# Reviewing a minibinder against a Frankia methyltransferase

This site on the methylated DNA-protein cysteine methyltransferase from Frankia poses a mixed chemical problem. Small alanine side chains, a leucine, a phenylalanine and several prolines offer nonpolar surface, but acidic residues and arginines lie among them. A binder has to cover the nonpolar patches without burying charges that have no partner.

Target sequence: MTYRHVDTAVGRLFLVRTQRGVVRVAFRDQDADFVLDSVTRQVGPAAEARCGQLDDVYRQIVEYLDGDRREFAVPLDTSLVGPAQREVLRALCAVPFGAAVTVGELAVAAGRPAEAAAVGLEVAANPLPILIPCHRVLRVGPDAAVYPGGCHVRHQLRALEARG

Starting minibinder, 85 residues: MSKKLFNYIEKQFKKSGKYEVFKKILKKIGDKKLTDEEVFKALIKLLDNPDDLDEDEEDAVYTMGRQLLQYHGFDFDFDYEDLLN

Predicted structure:
Amino acid sequence: MTYRHVDTAVGRLFLVRTQRGVVRVAFRDQDADFVLDSVTRQVGPAAEARCGQLDDVYRQIVEYLDGDRREFAVPLDTSLVGPAQREVLRALCAVPFGAAVTVGELAVAAGRPAEAAAVGLEVAANPLPILIPCHRVLRVGPDAAVYPGGCHVRHQLRALEARG
Amino acid sequence: MSKKLFNYIEKQFKKSGKYEVFKKILKKIGDKKLTDEEVFKALIKLLDNPDDLDEDEEDAVYTMGRQLLQYHGFDFDFDYEDLLN
């Protein structure tokens, strides 16, 4: 697997991909060595990306943040996500650009209507923020704690999507 | 809780100035030695009764749950019906 740091309008991101696709997006506040350790424990050793690797993912993130892209055409690797959380993330991917859902609505969409508390934690633990649109979920908890990278990133993404 | 994960989580709460809140959450989930899975289930139970948590405590629960779930990933496959008993 390969990894790369990139600078974007929402800050410095740490991207990790496997042969199957992007497996992690982390913000500067997250310890990159701890992120890599959690991934390598499950999939084996990592190397820093060479020229051209992860360029397509970076380009699409920049296009999205510039308002030139609404959907990503990037392979995602969710194989490190448990089955229950994977269903939540799948349902979250169906929430369109500019739309929003409650945790309760997402729980219904994931086939788990009685499990909103668990679904809320699973949204907060999204390993692929930006690419999987957890910023489209309302009231997952206190803003500062729920969104990786902080509430300012979530507010920025929501504002971007509100402008069109 | 596994030693490596506990040390990482503790370090994050110390860095953020929220270590006392972290200790309050540890008391709420119990003083016994819980597995990482048992800790995660206890955090869900706390969120089922959110009126028992102030804002900082709720924040800490989400932060801890995120770290546990991101660390273990596919190893956490729960029967949530068991959490009610």

Every structure and effect described here is a computed prediction, not a measurement. Each candidate mutates the running best and replaces it only if predicted binding improves. Residues belong to the binder unless identified as the target's.

## 1. I44A and Y80W

Ile44 in helix 3 and Tyr80 in helix 5 both rest against target Ala118, and Tyr80 hydrogen-bonds to target Glu122. Engineered into the starting design, I44A and Y80W greatly loosen predicted binding.

Ala44 keeps its contact, but Trp80 lies against target Arg41 and Gln42 instead. Losing the tyrosine's contacts may be costly, though the smaller side chain at 44 could contribute.

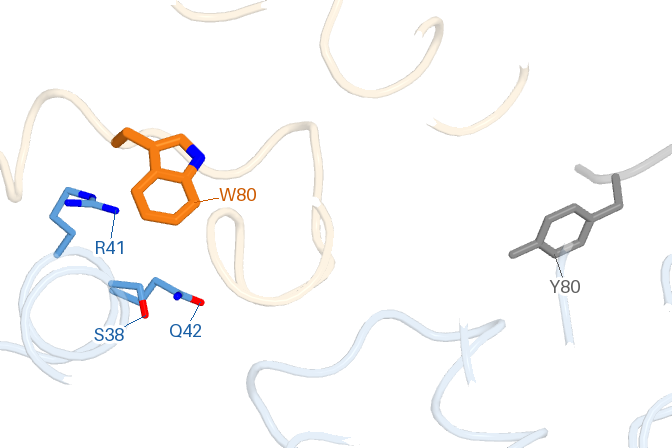
Y80W near target Ser38, Arg41 and Gln42, with the old binder laid onto the new pose, the old side chain gray, the new one orange and target residues blue. The close-ups each come from a single predicted structure, whose polar contacts are dashed; only those that persist from model to model count as bonds in the text.

## 2. F40Y and H72N

Phe40 in helix 3 touches target Leu121, while His72 in helix 4 grazes target Arg41 and Gln42. With F40Y and H72N, the modelled association seems to improve, and this becomes the running best.

Tyr40 still meets target Leu121, and Asn72 only brushes target Gln42. These contacts do not explain the gain.

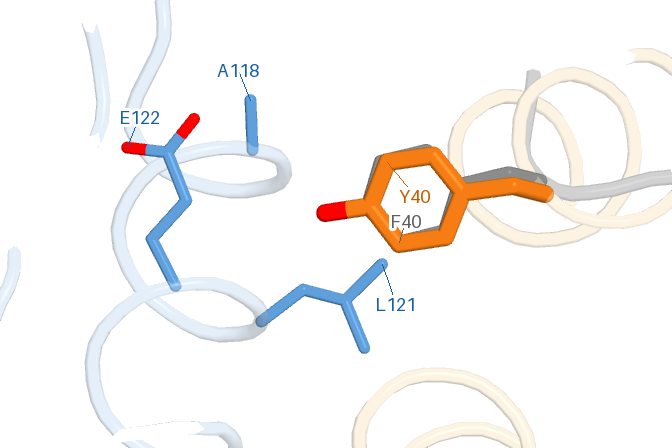
F40Y beside target Ala118, Leu121 and Glu122.

## 3. Y8M, Q70M and F78L

Tyr8 in helix 1 contacts target Asp31 and Phe34, hydrogen-bonding to the former's backbone. Gln70 in helix 4 bonds to the backbone of target Ala125 and Asn126, while loop residue Phe78 has no steady partner. Introduced together, Y8M, Q70M and F78L compromise predicted affinity.

Both methionines keep some packing but lose those hydrogen bonds, a plausible cause. Leu78 stays off the interface.

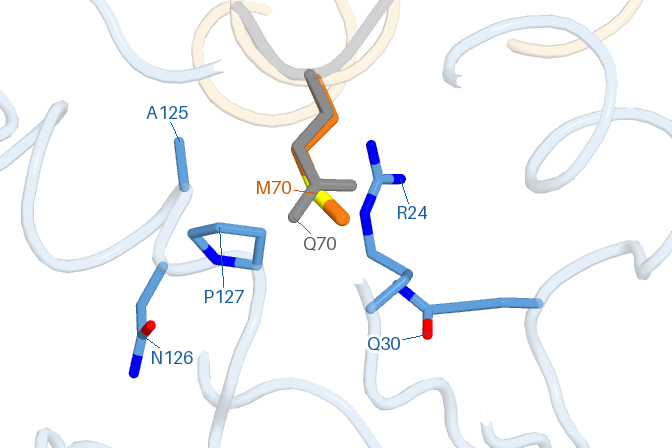
Q70M among target Arg24, Gln30, Ala125 and Asn126.

## 4. R66N and F74W

Arg66 in helix 4 lies across target Ala124 and Ala125. Loop residue Phe74 touches target Leu80 and Pro83 and shares a backbone hydrogen bond with that leucine. Computed binding after R66N and F74W deteriorates sharply.

Asn66 still reaches both alanines, but Trp74 merely skims target Gly82. Either the lost positive charge or the lost loop contacts could be responsible.

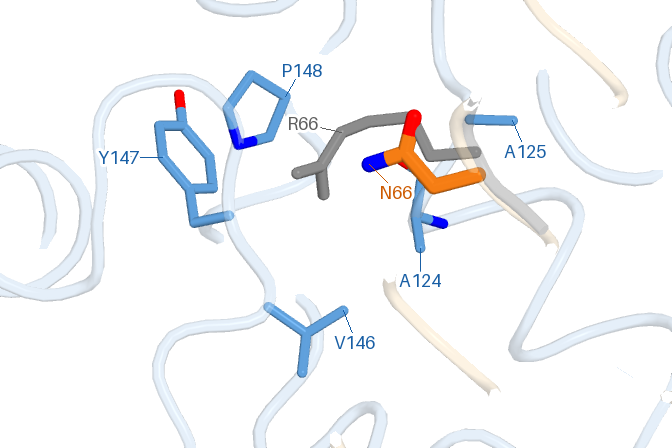
R66N near target Ala124, Ala125 and Val146.

## 5. E55D and E58I

Glu55 and Glu58 in helix 4 both contact target Pro142. E55D with E58I yields a binder expected to grip about as firmly as the running best.

Both replacements still touch the proline, suggesting that this contact does not specifically need glutamate.

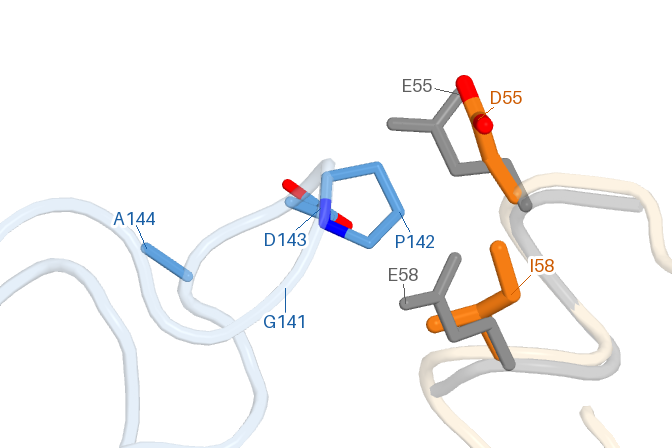
E58I and E55D beside target Gly141, Pro142 and Asp143.

## 6. Y8W, D59F and Y71W

Tyr8 meets target Asp31 and Phe34. In helix 4, Asp59 touches target Pro142, and Tyr71 sits against target Phe34 and Arg41. With Y8W, D59F and Y71W, the prediction is a binder likely on par with the running best.

Both tryptophans keep those partners and add neighbours, while Phe59 meets target Ala145. Larger rings appear to fit without adding benefit.

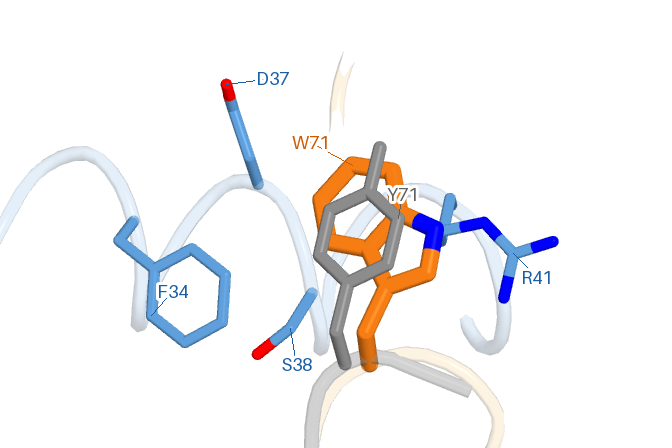
Y71W among target Phe34, Asp37, Ser38 and Arg41.

## 7. L47A, E58L and Q67E

Leu47 in helix 3 contacts target Leu121, Glu58 touches target Pro142, and Gln67 in helix 4 hardly reaches target Phe34. Engineered into the running best, L47A, E58L and Q67E tighten predicted binding, and all are carried forward.

Ala47 makes little contact, Leu58 stays on the proline, and Glu67 hydrogen-bonds to target Gln30. Lys11 and Lys15 also gain salt bridges to target Asp31. The added polar contacts may help, but no single mutation can be credited.

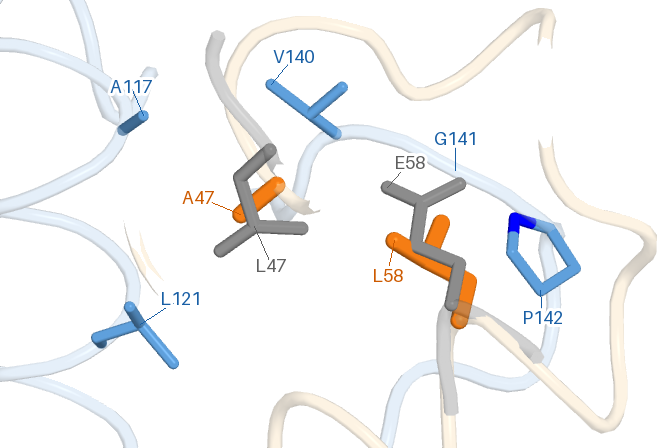
E58L and L47A with target Ala117, Leu121 and Pro142.

## 8. Y71L and G73D

Tyr71 lies against target Phe34 and Arg41, its backbone bonding to that arginine. Loop residue Gly73 grazes target Gln42 and Leu80. With Y71L and G73D, the modelled association seems to deteriorate.

Leu71 touches target Phe34 and Val35 but leaves the arginine, which now pairs with Asp73. Phe74 loses its backbone bond to target Leu80. The new salt bridge apparently cannot offset these losses.

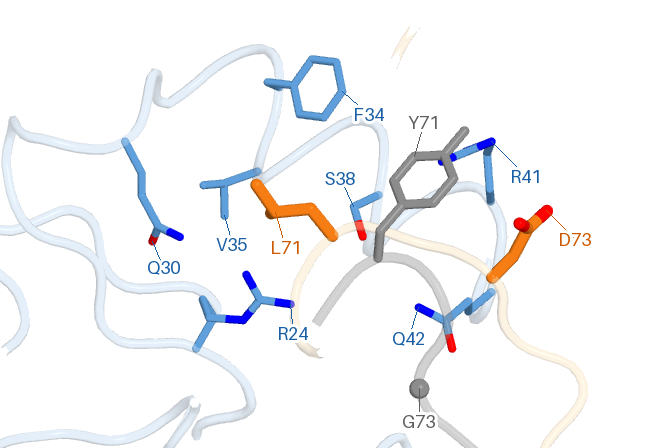
Y71L and G73D near target Phe34, Val35 and Arg41.

## 9. Q12L, D31K and D51E

Gln12 in helix 1 hydrogen-bonds to target Asp31. The binder's own Asp31 and Asp51 sit in loops without lasting target contact. Introducing Q12L, D31K and D51E leaves predicted affinity roughly conserved.

Leu12 only brushes target Asp29, the loop residues remain uninvolved, and Lys15 loses its salt bridge. That bridge and the Gln12 bond both look dispensable.

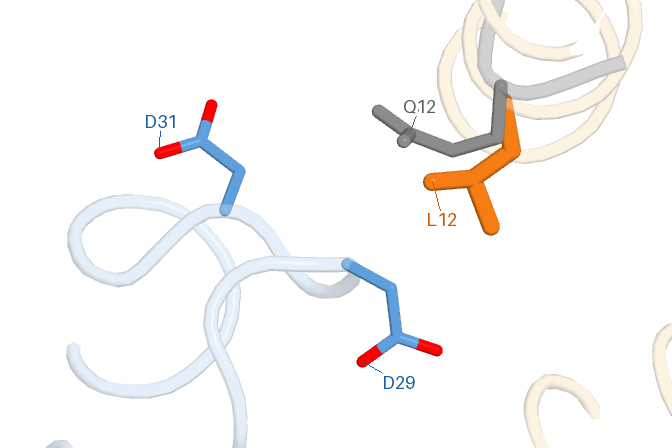
Q12L beside target Asp29 and Asp31.

## 10. K11Y, G65I and R66L

Lys11 in helix 1 pairs with target Asp31, and Gly65 in helix 4 skims target Leu121. Arg66 now forms a salt bridge with target Asp29 and touches target Gln30, Ala124 and Ala125. Computed binding after K11Y, G65I and R66L deteriorates sharply.

The pose shifts, Tyr11 has no steady partner, and Leu66 meets target Ala124 and Val146. Removing positive charges near the acidic loop is a likely cause, although Ile65 adds bulk while making little contact.

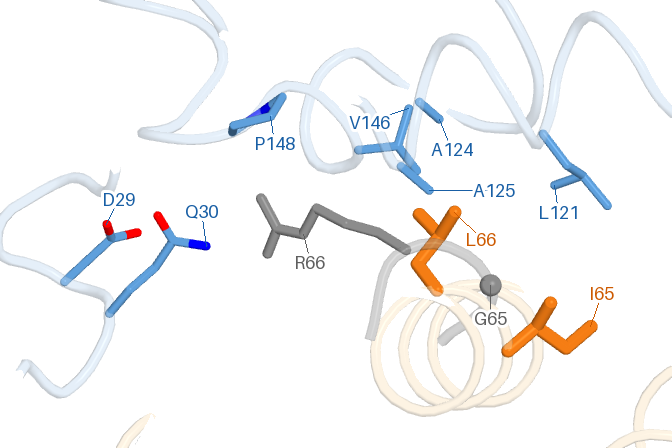
R66L and G65I near target Asp29, Leu121, Ala124 and Val146.

## 11. I44M and R66F

Ile44 contacts target Ala118 and Leu121, while Arg66 spans target Asp29, Ala124 and Ala125. I44M with R66F yields a binder predicted to grip far less firmly.

Met44 loses the leucine. Phe66 covers both alanines and target Pro148 but has no charge, suggesting that nonpolar coverage cannot replace arginine here.

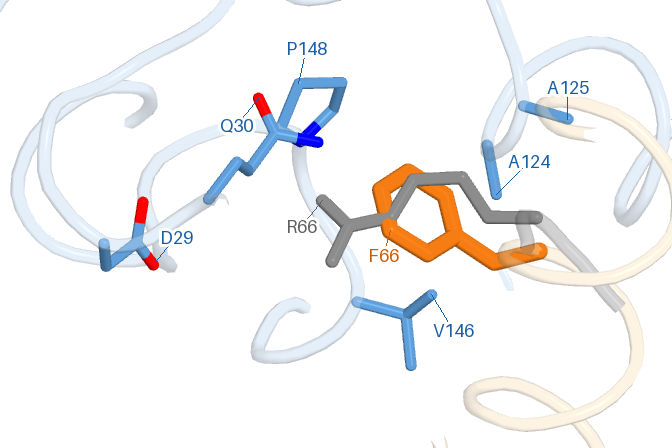
R66F among target Asp29, Ala124, Ala125 and Pro148.

## 12. I44V and F74S

Ile44 rests on target Ala118 and Leu121, and Phe74 bonds backbone to backbone with target Leu80. With I44V and F74S, the modelled binder is likely on par with the running best.

All these contacts survive. Valine seems large enough at 44, and the backbone bond at 74 evidently needs no aromatic ring.

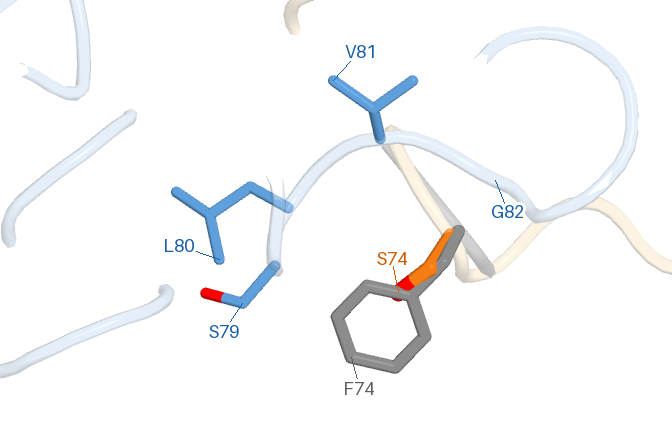
F74S beside target Ser79, Leu80, Val81 and Gly82.

## 13. R66K and D75A

Arg66 pairs with target Asp29, while loop residue Asp75 grazes target Arg41. Engineered into the running best, R66K and D75A roughly preserve predicted binding.

Ala75 has no steady contact. Lys66 keeps target Ala124 and Ala125 but lacks the salt bridge, so that particular pairing appears optional. A long, positively charged side chain may be what matters.

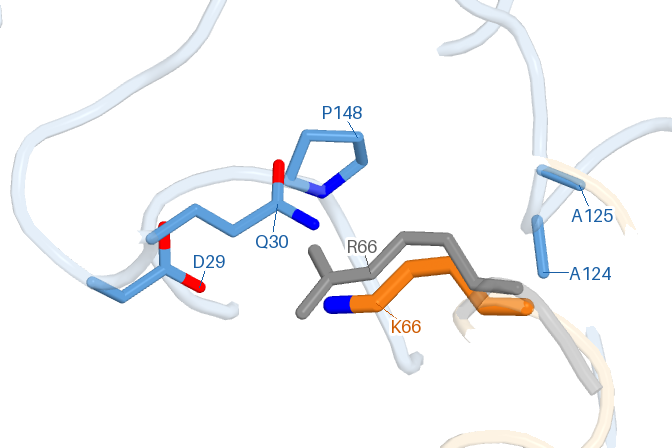
R66K near target Asp29, Gln30, Ala124 and Ala125.

## 14. Q12N, E55M and Y80H

Gln12 bonds to target Asp31, and Glu55 touches target Pro142. Tyr80 contacts target Glu115 and Ala118 and bonds to target Glu122. With Q12N, E55M and Y80H, the computed association seems to hold.

Asn12 and Met55 make only glancing contacts, while His80 hydrogen-bonds to target Arg112. The new bond may compensate, or the tyrosine's contacts may matter less than candidate 1 suggests.

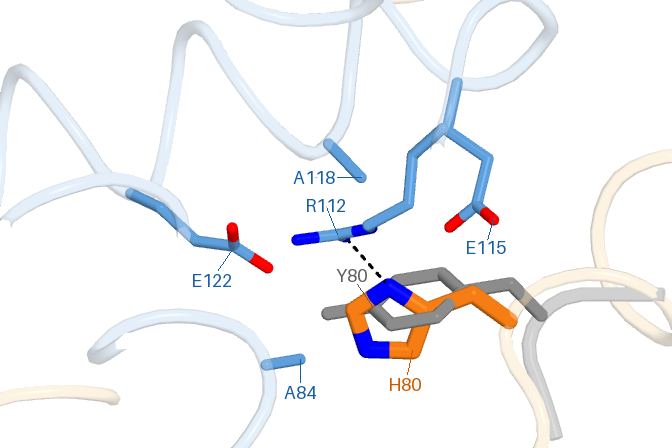
Y80H among target Arg112, Glu115, Ala118 and Glu122.

## 15. Q12L and E55D

Gln12 bonds to target Asp31, and Glu55 lies against target Pro142. Introduced together, Q12L and E55D give a predicted affinity that is essentially conserved.

Asp55 keeps the proline contact, while Leu12 gives up the hydrogen bond. As in candidates 5 and 9, both positions appear permissive.

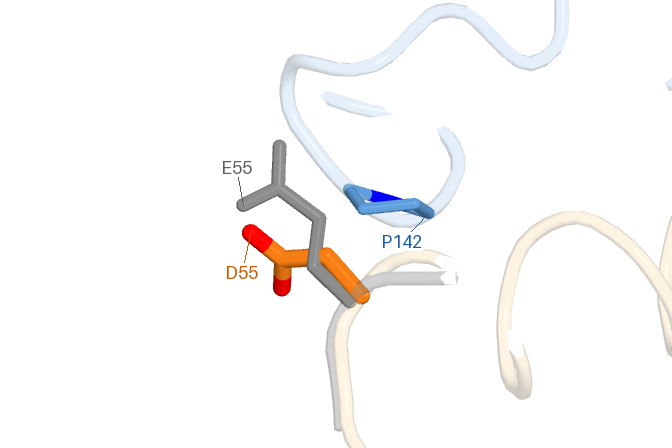
E55D beside target Pro142.

## 16. Y8L, L43K and E67M

Tyr8 engages target Asp31 and Phe34, Leu43 in helix 3 brushes target Leu121, and Glu67 bonds to target Gln30. Modelled binding after Y8L, L43K and E67M deteriorates greatly.

Leu8 and Met67 both touch target Phe34, but the hydrogen bonds at both positions are gone, which may explain the drop. Lys43 makes little contact and could also unsettle the binder's own packing.

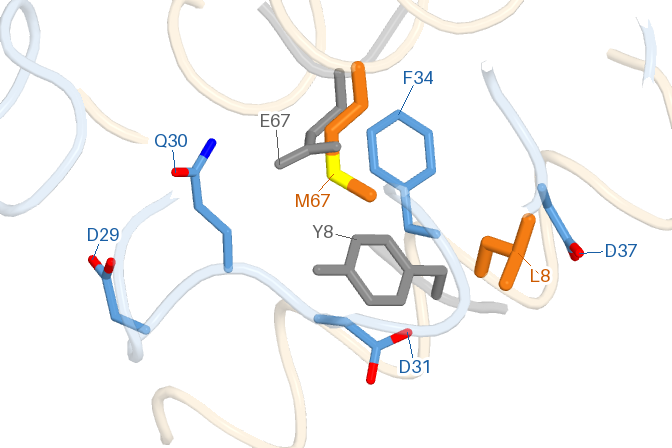
Y8L and E67M near target Gln30, Asp31 and Phe34.

## 17. E55F and Y71W

Glu55 touches target Pro142, and Tyr71 meets target Phe34 and Arg41. E55F with Y71W yields a binder expected to grip about as firmly as the running best.

Phe55 stays on the proline. Trp71 keeps the tyrosine's contacts and adds target Ser38, again suggesting that either ring serves.

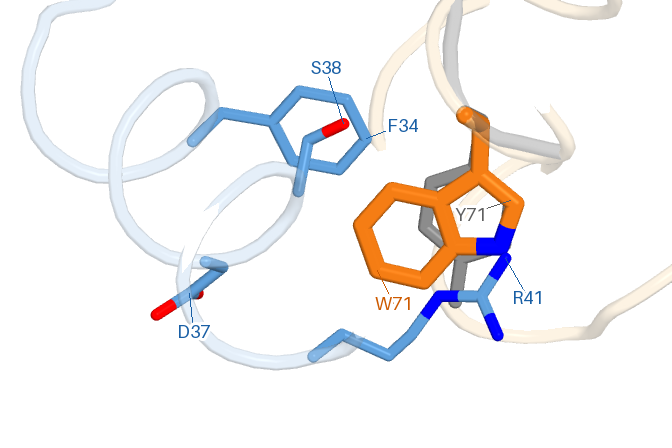
Y71W beside target Phe34, Ser38 and Arg41.

## 18. Y8M, L58I and R66Y

Tyr8 contacts target Asp31 and Phe34, Leu58 touches target Pro142, and Arg66 pairs with target Asp29. With Y8M, L58I and R66Y, the modelled binder is likely far poorer than the running best.

Ile58 keeps its contact, but Met8 loses target Asp31. Tyr66 touches target Ala125 and Pro148 and bonds to target Gln30, while Glu67 loses its bond there. The missing ring at 8 and missing charge at 66 are both plausible causes.

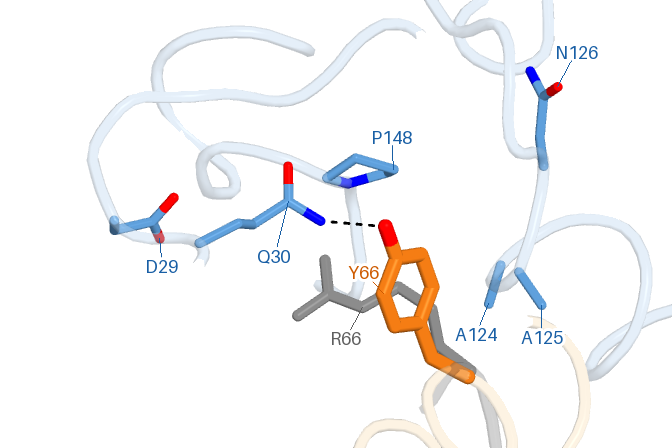
R66Y among target Asp29, Gln30, Ala125 and Pro148.

## The best design and what this target wants

Candidate 7 is the best overall. It carries F40Y, L47A, E58L, Q67E and H72N, and is predicted to bind far better than the starting design, with a confidently modelled interface.

Final sequence: MSKKLFNYIEKQFKKSGKYEVFKKILKKIGDKKLTDEEVYKALIKLADNPDDLDEDELDAVYTMGRELLQYNGFDFDFDYEDLLN

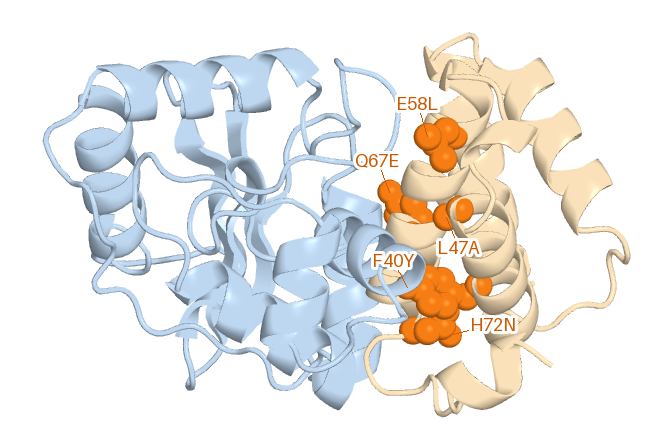
The whole final complex, with the target pale blue, the binder pale orange and side chains that differ from the start as orange spheres.

Helix 4 carries most of the interface. Tyr62 and Leu69, neither of them varied, cover the target helix around Leu121 and Ala125, while helix 1 meets target Asp31 and Phe34. Because every candidate combines mutations, preferences at single positions are inferences.

The predictions most consistently favor arginine or lysine at 66, over target Ala124 and Ala125. They favor tyrosine or tryptophan at 8 and 71, against target Phe34. They also favor hydrogen-bonding side chains, with Glu67 facing target Gln30 and Gln70 reaching the backbone of target Ala125. Isoleucine or valine suits 44, and either phenylalanine or serine at 74 preserves the backbone bond to target Leu80. Positions 12, 55 and 58 tolerate varied chemistry, and 80 accepts histidine.

The changes to avoid are those that accompany weaker predicted binding: an uncharged residue at 66, leucine or methionine at 8, leucine at 71, methionine at 67 or 70, alanine or methionine at 44, and tryptophan at 74 or 80.